# A nanobody against a coil containing protein, swap by swap

The target, Coil containing protein: MNLYLISQDENTDYDTYDSAIVAAENDKEAVMIHPDGDGAEWGGRYSAWASNPINVTATEIGKADKSVEKGIVLTSFNAG

The starting nanobody (both chains are numbered sequentially, with no antibody scheme): QVQLQESGGGLVQPGGSLRLSCAASGSTAGIIAMGWYRQDPGKGRELVALIMTGGSTLYAGSVKGRFTISRDNAKNTVYLEMSSLKPEDTAVYYCNAVVKVSRGSYDLFWGQGTQVTVSS

Co-folded model of the target and the binder:
Amino acid sequence: MNLYLISQDENTDYDTYDSAIVAAENDKEAVMIHPDGDGAEWGGRYSAWASNPINVTATEIGKADKSVEKGIVLTSFNAG
Amino acid sequence: QVQLQESGGGLVQPGGSLRLSCAASGSTAGIIAMGWYRQDPGKGRELVALIMTGGSTLYAGSVKGRFTISRDNAKNTVYLEMSSLKPEDTAVYYCNAVVKVSRGSYDLFWGQGTQVTVSS
């Protein structure tokens, strides 16, 4: 797996994520990962992230250690 | 264009300490993360530590508890404090920045590397 920095510019309000580091097989998979986790609703009333994966950018930053599970590794959150 | 300048590498004995510095210059407003990678002969670059603009940090398992990444935003400089150094830490260490170059477009920039050698 690779490490990706996922970023978005759509939702920059207080109490949102601007970016996160995720482990995924490829960039298309990486943009589908929501920083609030698998159950998170994209585009909901209280969303802390982009409204749709198409508004997310994935940047490959390296290889994940073999012990790293797919999903969220680290988040960057803008608290109000 | 971002330019990265590493310093602080050198020769130390096992158990010793070093502090690496990486100063960013040029178009630095777009930097969203900075970090350190290292390269063993015959292998690709391995992520050692990363710090995101918001202050969150990530470490490779092999360096957790021994290395600390930190940032001085006023100087656009990141540091890697290395302690309890082992011969296995011998490598060329590269500074890296992840930079937003335009809307939706990100690039990685690299320093030229600084040698760290841990030997008795």

All structures and outcomes here were computed by structure prediction, and none was measured in an assay.

## CDR1 and CDR2

The first mutant changed the nanobody's CDR1, A to Y at position 33, and predicted binding was reduced. A33 had made no consistent contact with the target, and with tyrosine the complex could not be modelled reliably. The ring may have been too bulky for the space.

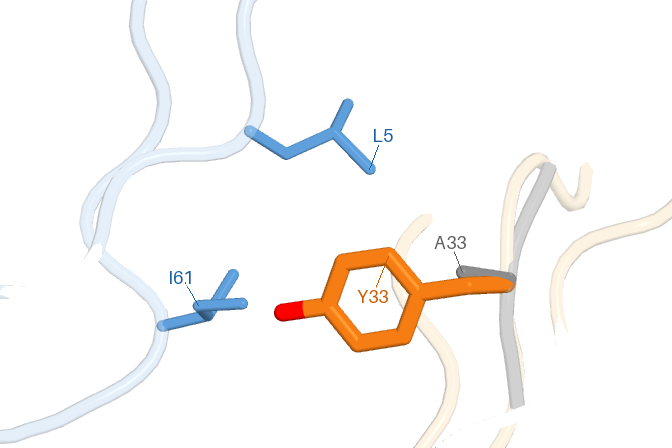
A to Y at position 33, overlaid on the earlier pose near target L5 and I61, with the old side chain gray, the new one orange and target residues blue. Each close-up shows one of several predicted models, with close polar atoms joined by dashes; a bond that most other predictions lack is treated as absent in the text.

Pairing I to Q at position 32 with L to K at position 58, in CDR2, left predicted binding about the same. Q32 gave up isoleucine's contact with target L5 and only grazed S76, while K58 kept target V73 but lost I21. The pose shifted, and new backbone hydrogen bonds from framework R45 and L47 to target K63 may have offset the losses. The starting sequence remained the working design.

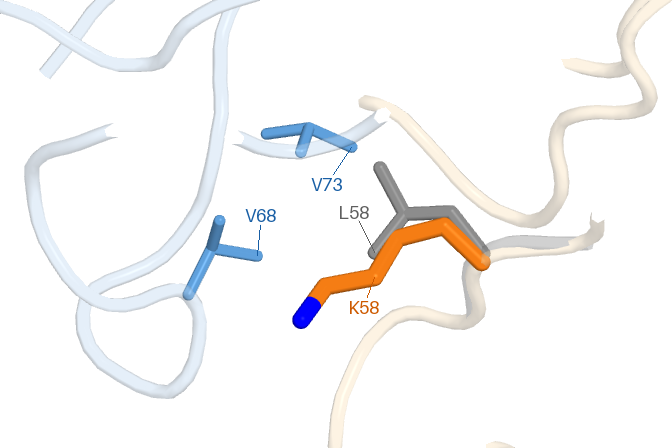
L to K at position 58 near target V68 and V73, with the old binder overlaid on the new pose.

A broader mutant combined A to Y at position 33, S to W at 56, T to W at 57 and K to R at 100. The calculation disfavored it. Originally, S56 had hydrogen-bonded to the backbone of target T75, T57 had brushed L74, and K100 had formed a salt bridge with D9. The mutant had no dependable pose, but Y33 alone had already had that effect, so this said little about the other swaps.

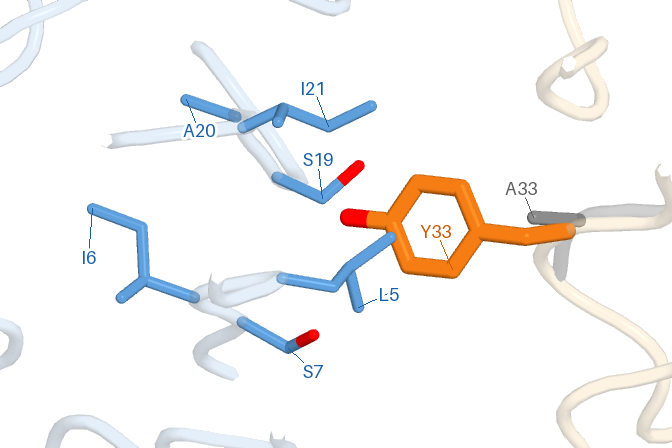
A to Y at position 33, overlaid on the earlier pose near target L5, S7 and I21.

With A to I at position 33 and S to A at position 56, predicted binding improved. I33 reached lightly toward target L5, I21 and I61, a greasy group suited to an aliphatic side chain. A56 still rested against target L74, though the hydrogen bond to T75 was gone, and the nanobody's Y106 gained one to target S7. Neither swap was tested alone, and both entered the working design.

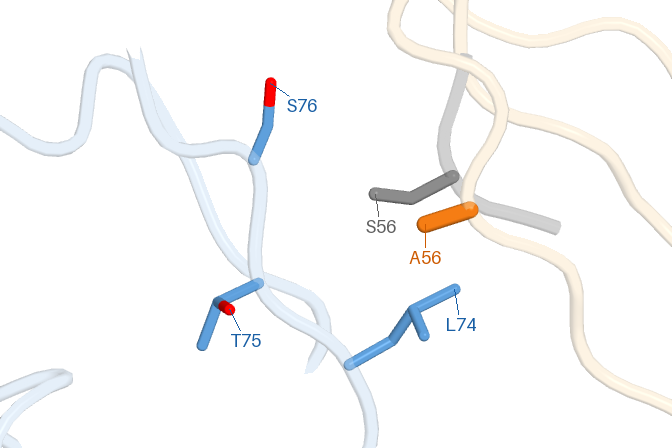
S to A at position 56, beside target L74, T75 and S76.

## The loops around target L5 and I61

In CDR3, L to Y at position 108 made the modelled interaction much weaker. Leucine had only skimmed target T59, E60 and I61, yet tyrosine left the complex without a reliable pose. A lightly engaged position may still lack room for a rigid ring.

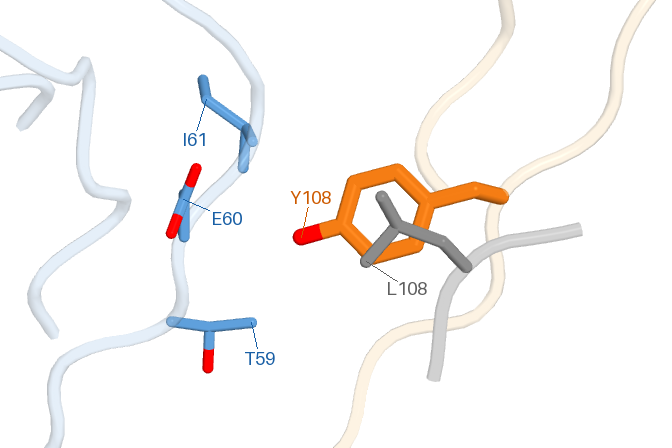
L to Y at position 108, beside target T59, E60 and I61.

Swapping I to L at position 32 made no real difference to predicted binding. Leucine touched target L5 more lightly, and the nanobody's Y106 lost its own contact there. A snug fit from position 32 seemed dispensable, and the working design stayed as it was.

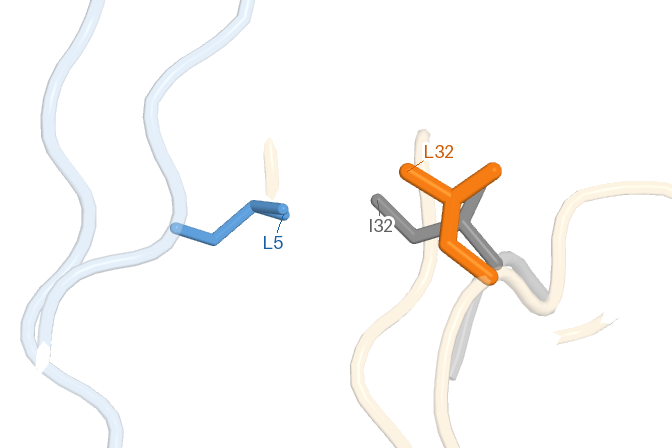
I to L at position 32, beside target L5.

Next came I to H at position 32, I to V at 33, M to A at 52 and Y to K at 106, which together sharply reduced predicted binding. The old side chains had collectively covered target L5, I21 and L74, with Y106 also reaching S7 and T59. No trustworthy pose emerged. Removing so much hydrophobic surface was a plausible cause, though no single swap could be blamed.

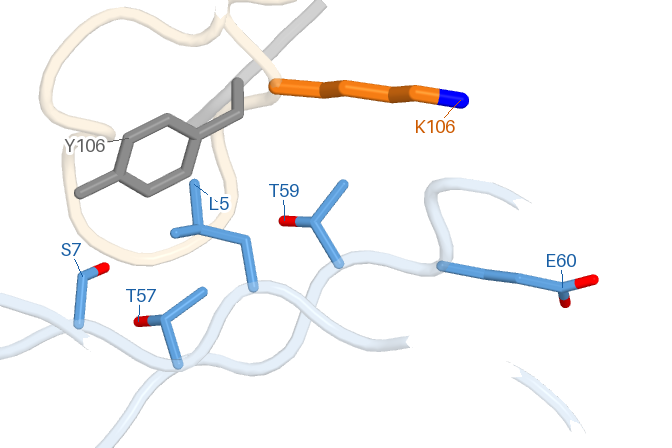
Y to K at position 106, near target L5, S7, T57, T59 and E60.

The calculation strongly disfavored I to W at position 33 combined with Y to F at position 106. Again the binder could not be placed with confidence. Phenylalanine lacks the hydroxyl available for bonding to target S7, while tryptophan put a large ring where tyrosine had already fared poorly. Either could have contributed.

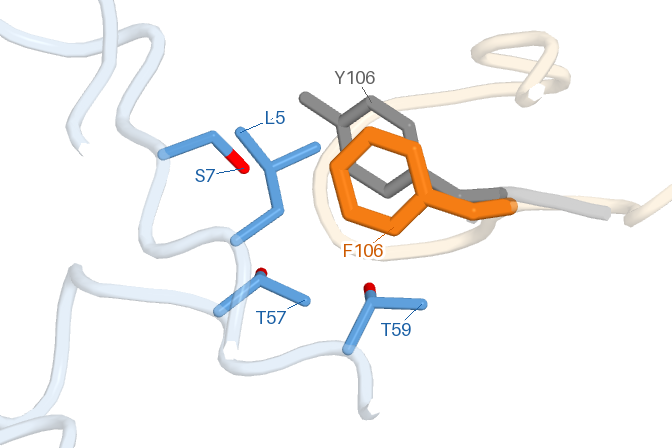
Y to F at position 106, overlaid on the earlier pose near target L5, S7, T57 and T59.

## Target V73 and L74, and the stretch from S7 to D9

Predicted binding held steady with T to I at position 57 and G to N at position 104. At 57, isoleucine brushed target L74 just as threonine had. Glycine had scarcely met the target, whereas N104 hydrogen-bonded to target S7 and T57 and lay against Q8 and D9. The salt bridge from the nanobody's K100 to D9 disappeared, perhaps cancelling the gain, and neither swap was kept.

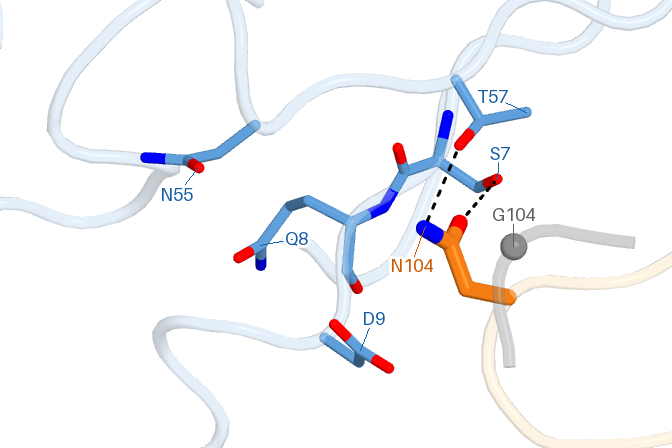
G to N at position 104, among target S7, Q8, D9, N55 and T57.

A lone swap, L to A at position 58, strengthened the modelled interaction. Leucine had leaned on target V73, and alanine met L74 instead. Framework Y37 gained contacts with target L3 and G62, and R45 formed a backbone hydrogen bond with K63, although the nanobody's I32 and A56 lost contacts. The smaller side chain may have let the framework settle more closely. A58 joined the working design.

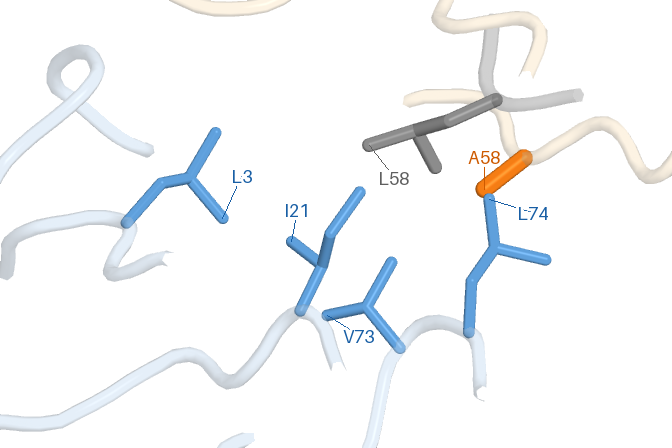
L to A at position 58, near target L3, I21, V73 and L74.

Changing Y to T at position 106 was expected to hurt binding badly. Tyrosine had spanned target L5, S7 and T59 and hydrogen-bonded to S7, while threonine reached only L5. The nanobody's M52 picked up target S76, but this apparently could not make up for the lost ring.

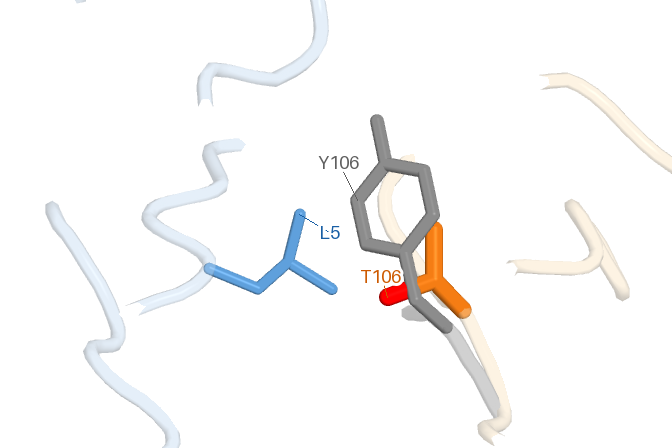
Y to T at position 106 beside target L5, with the old binder overlaid on the new pose.

After R to L at position 103, predicted binding was essentially unchanged. Both side chains lay against target D9, suggesting that this contact did not depend on arginine's charge despite the acidic partner. The working design kept arginine.

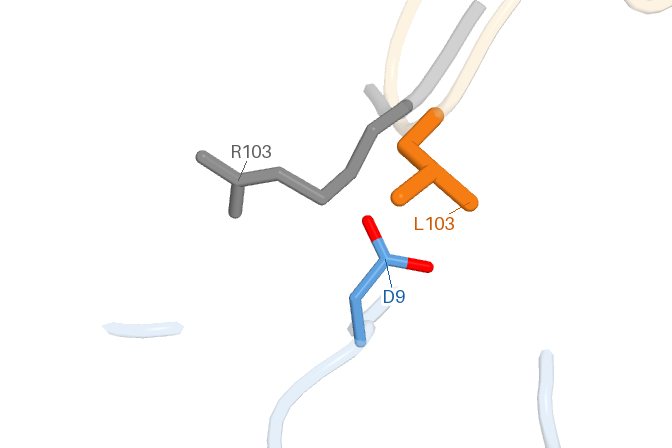
R to L at position 103, beside target D9.

Combining A to V at position 58 with G to H at position 104 greatly weakened the modelled interaction. V58 touched both target V73 and L74, and H104 added a hydrogen bond to D9. Meanwhile, framework Y37 lost target L3, and G61 and S62 lost hydrogen bonds to S67. The local gains may have unseated the framework, though either swap could have been responsible.

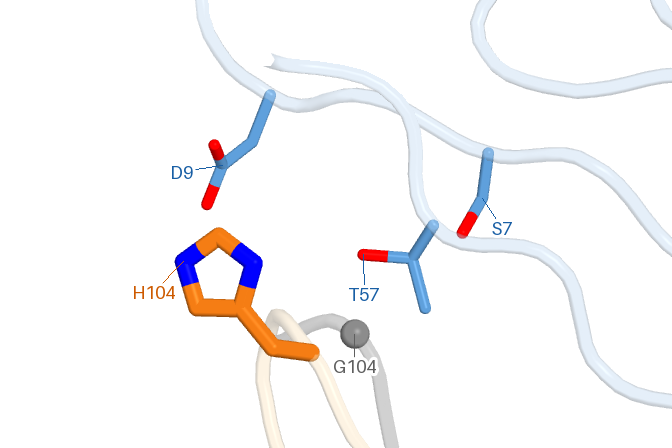
G to H at position 104, near target S7, D9 and T57.

Predicted binding fell steeply with L to G at position 50. This CDR2 leucine had sat against target I21, and without its side chain no reliable complex was found. Glycine probably removed an important hydrophobic contact, and may also have loosened the nanobody's backbone.

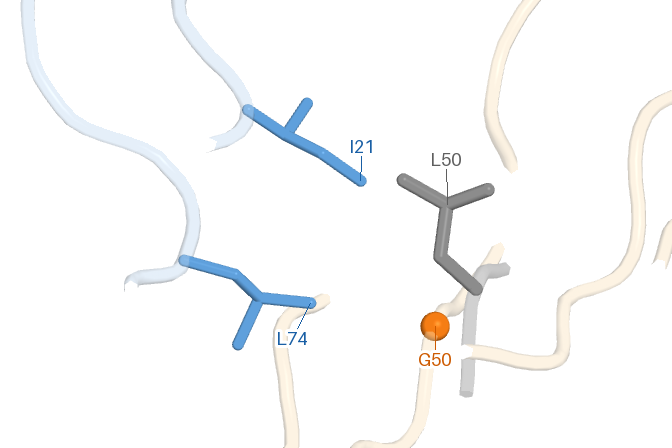
L to G at position 50, near target I21 and L74.

The calculation favored G to T at position 104. Where glycine had only grazed target S7, D9 and T57, threonine fitted against all of them and Q8. The neighboring R103 gained a backbone hydrogen bond to target S7 and a contact with T12. A compact, branched side chain seemed to fill this polar spot and perhaps steady the loop, and T104 was carried forward.

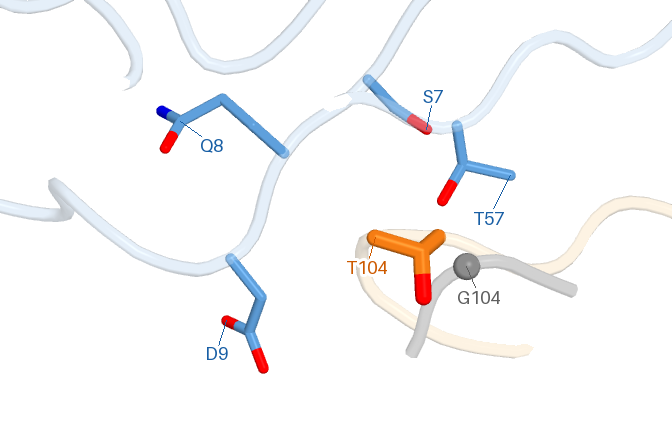
G to T at position 104, among target S7, Q8, D9 and T57.

## Across the CDR loops

One mutant reworked CDR3 with K to R at position 100, S to T at 102, S to T at 105 and Y to H at 106. Predicted binding improved. R100 merely brushed target D18, as lysine had by then, and positions 102 and 105 still had no lasting contact. H106 kept target L5 but lost S7. These contacts did not explain the gain, and the swaps entered the working design as a set.

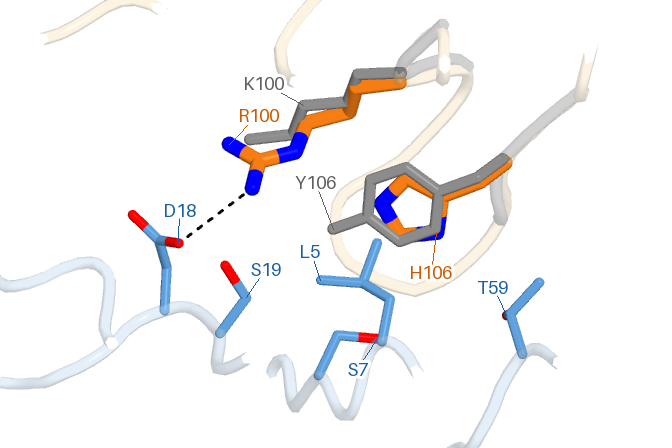
Y to H at position 106 and K to R at position 100, near target L5, S7, D18, S19 and T59.

The combination of I to M at position 32, M to F at 52, T to P at 57 and L to F at 108 was expected to weaken binding considerably. Position 32 drifted from target L5 toward S19, and P57 still skimmed L74. F52 added target T75 to its contacts, and F108 added T59. However, the nanobody's I33 lost target L5, R103 lost its backbone hydrogen bond to S7, and T104 lost T57. The new rings may have displaced these contacts, but no swap was isolated.

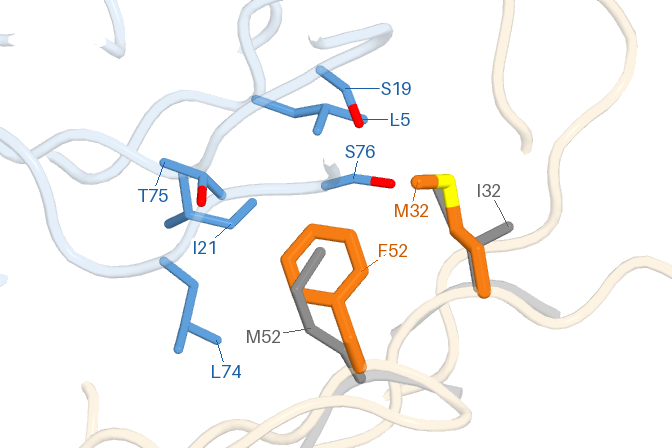
M to F at position 52 and I to M at position 32, near target L5, S19, I21, L74, T75 and S76.

## The whole interface

The best design overall carried I33, A56, A58, R100, T102, T104, T105 and H106. Its interface was modelled confidently, and its predicted binding was far better than at the start.

Its sequence: QVQLQESGGGLVQPGGSLRLSCAASGSTAGIIIMGWYRQDPGKGRELVALIMTGGATAYAGSVKGRFTISRDNAKNTVYLEMSSLKPEDTAVYYCNAVVRVTRTTHDLFWGQGTQVTVSS

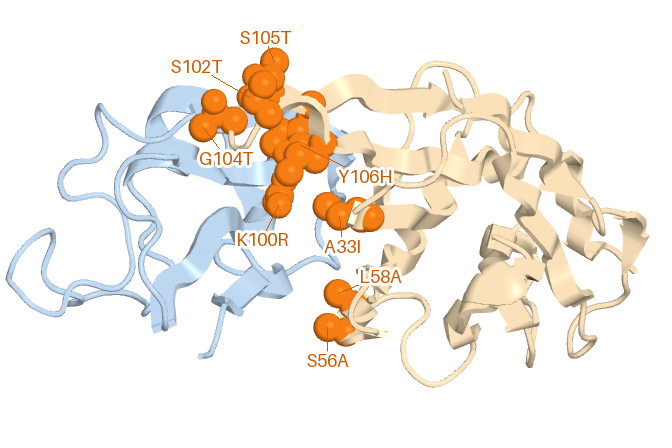
The final complex, with the target pale blue, the binder pale orange and side chains that differ from the start as orange spheres.

The predictions favor moderately sized hydrophobic side chains over this target's strands: binder I33 against L5 and I21, L50 against I21, M52 against L74 and S76, and L108 against I61. Alanine is favored at binder position 58, plausibly because it helps the framework sit close. There, binder Y37 and L47 cover target L3, R45 and L47 bond to the backbone of K63, and G61 and S62 bond to S67.

In CDR3, the predictions favor a compact threonine at 104 against target S7, Q8, D9 and T57. Position 106 appears to suit a polar ring over target L5, either tyrosine or, alongside the other CDR3 swaps, histidine. Positions 32 and 103 tolerate leucine.

The calculations argue against large aromatics at 33 and 108, glycine at 50 and threonine at 106. Extra contacts at one position are not expected to help when they cost the rest of the interface its fit.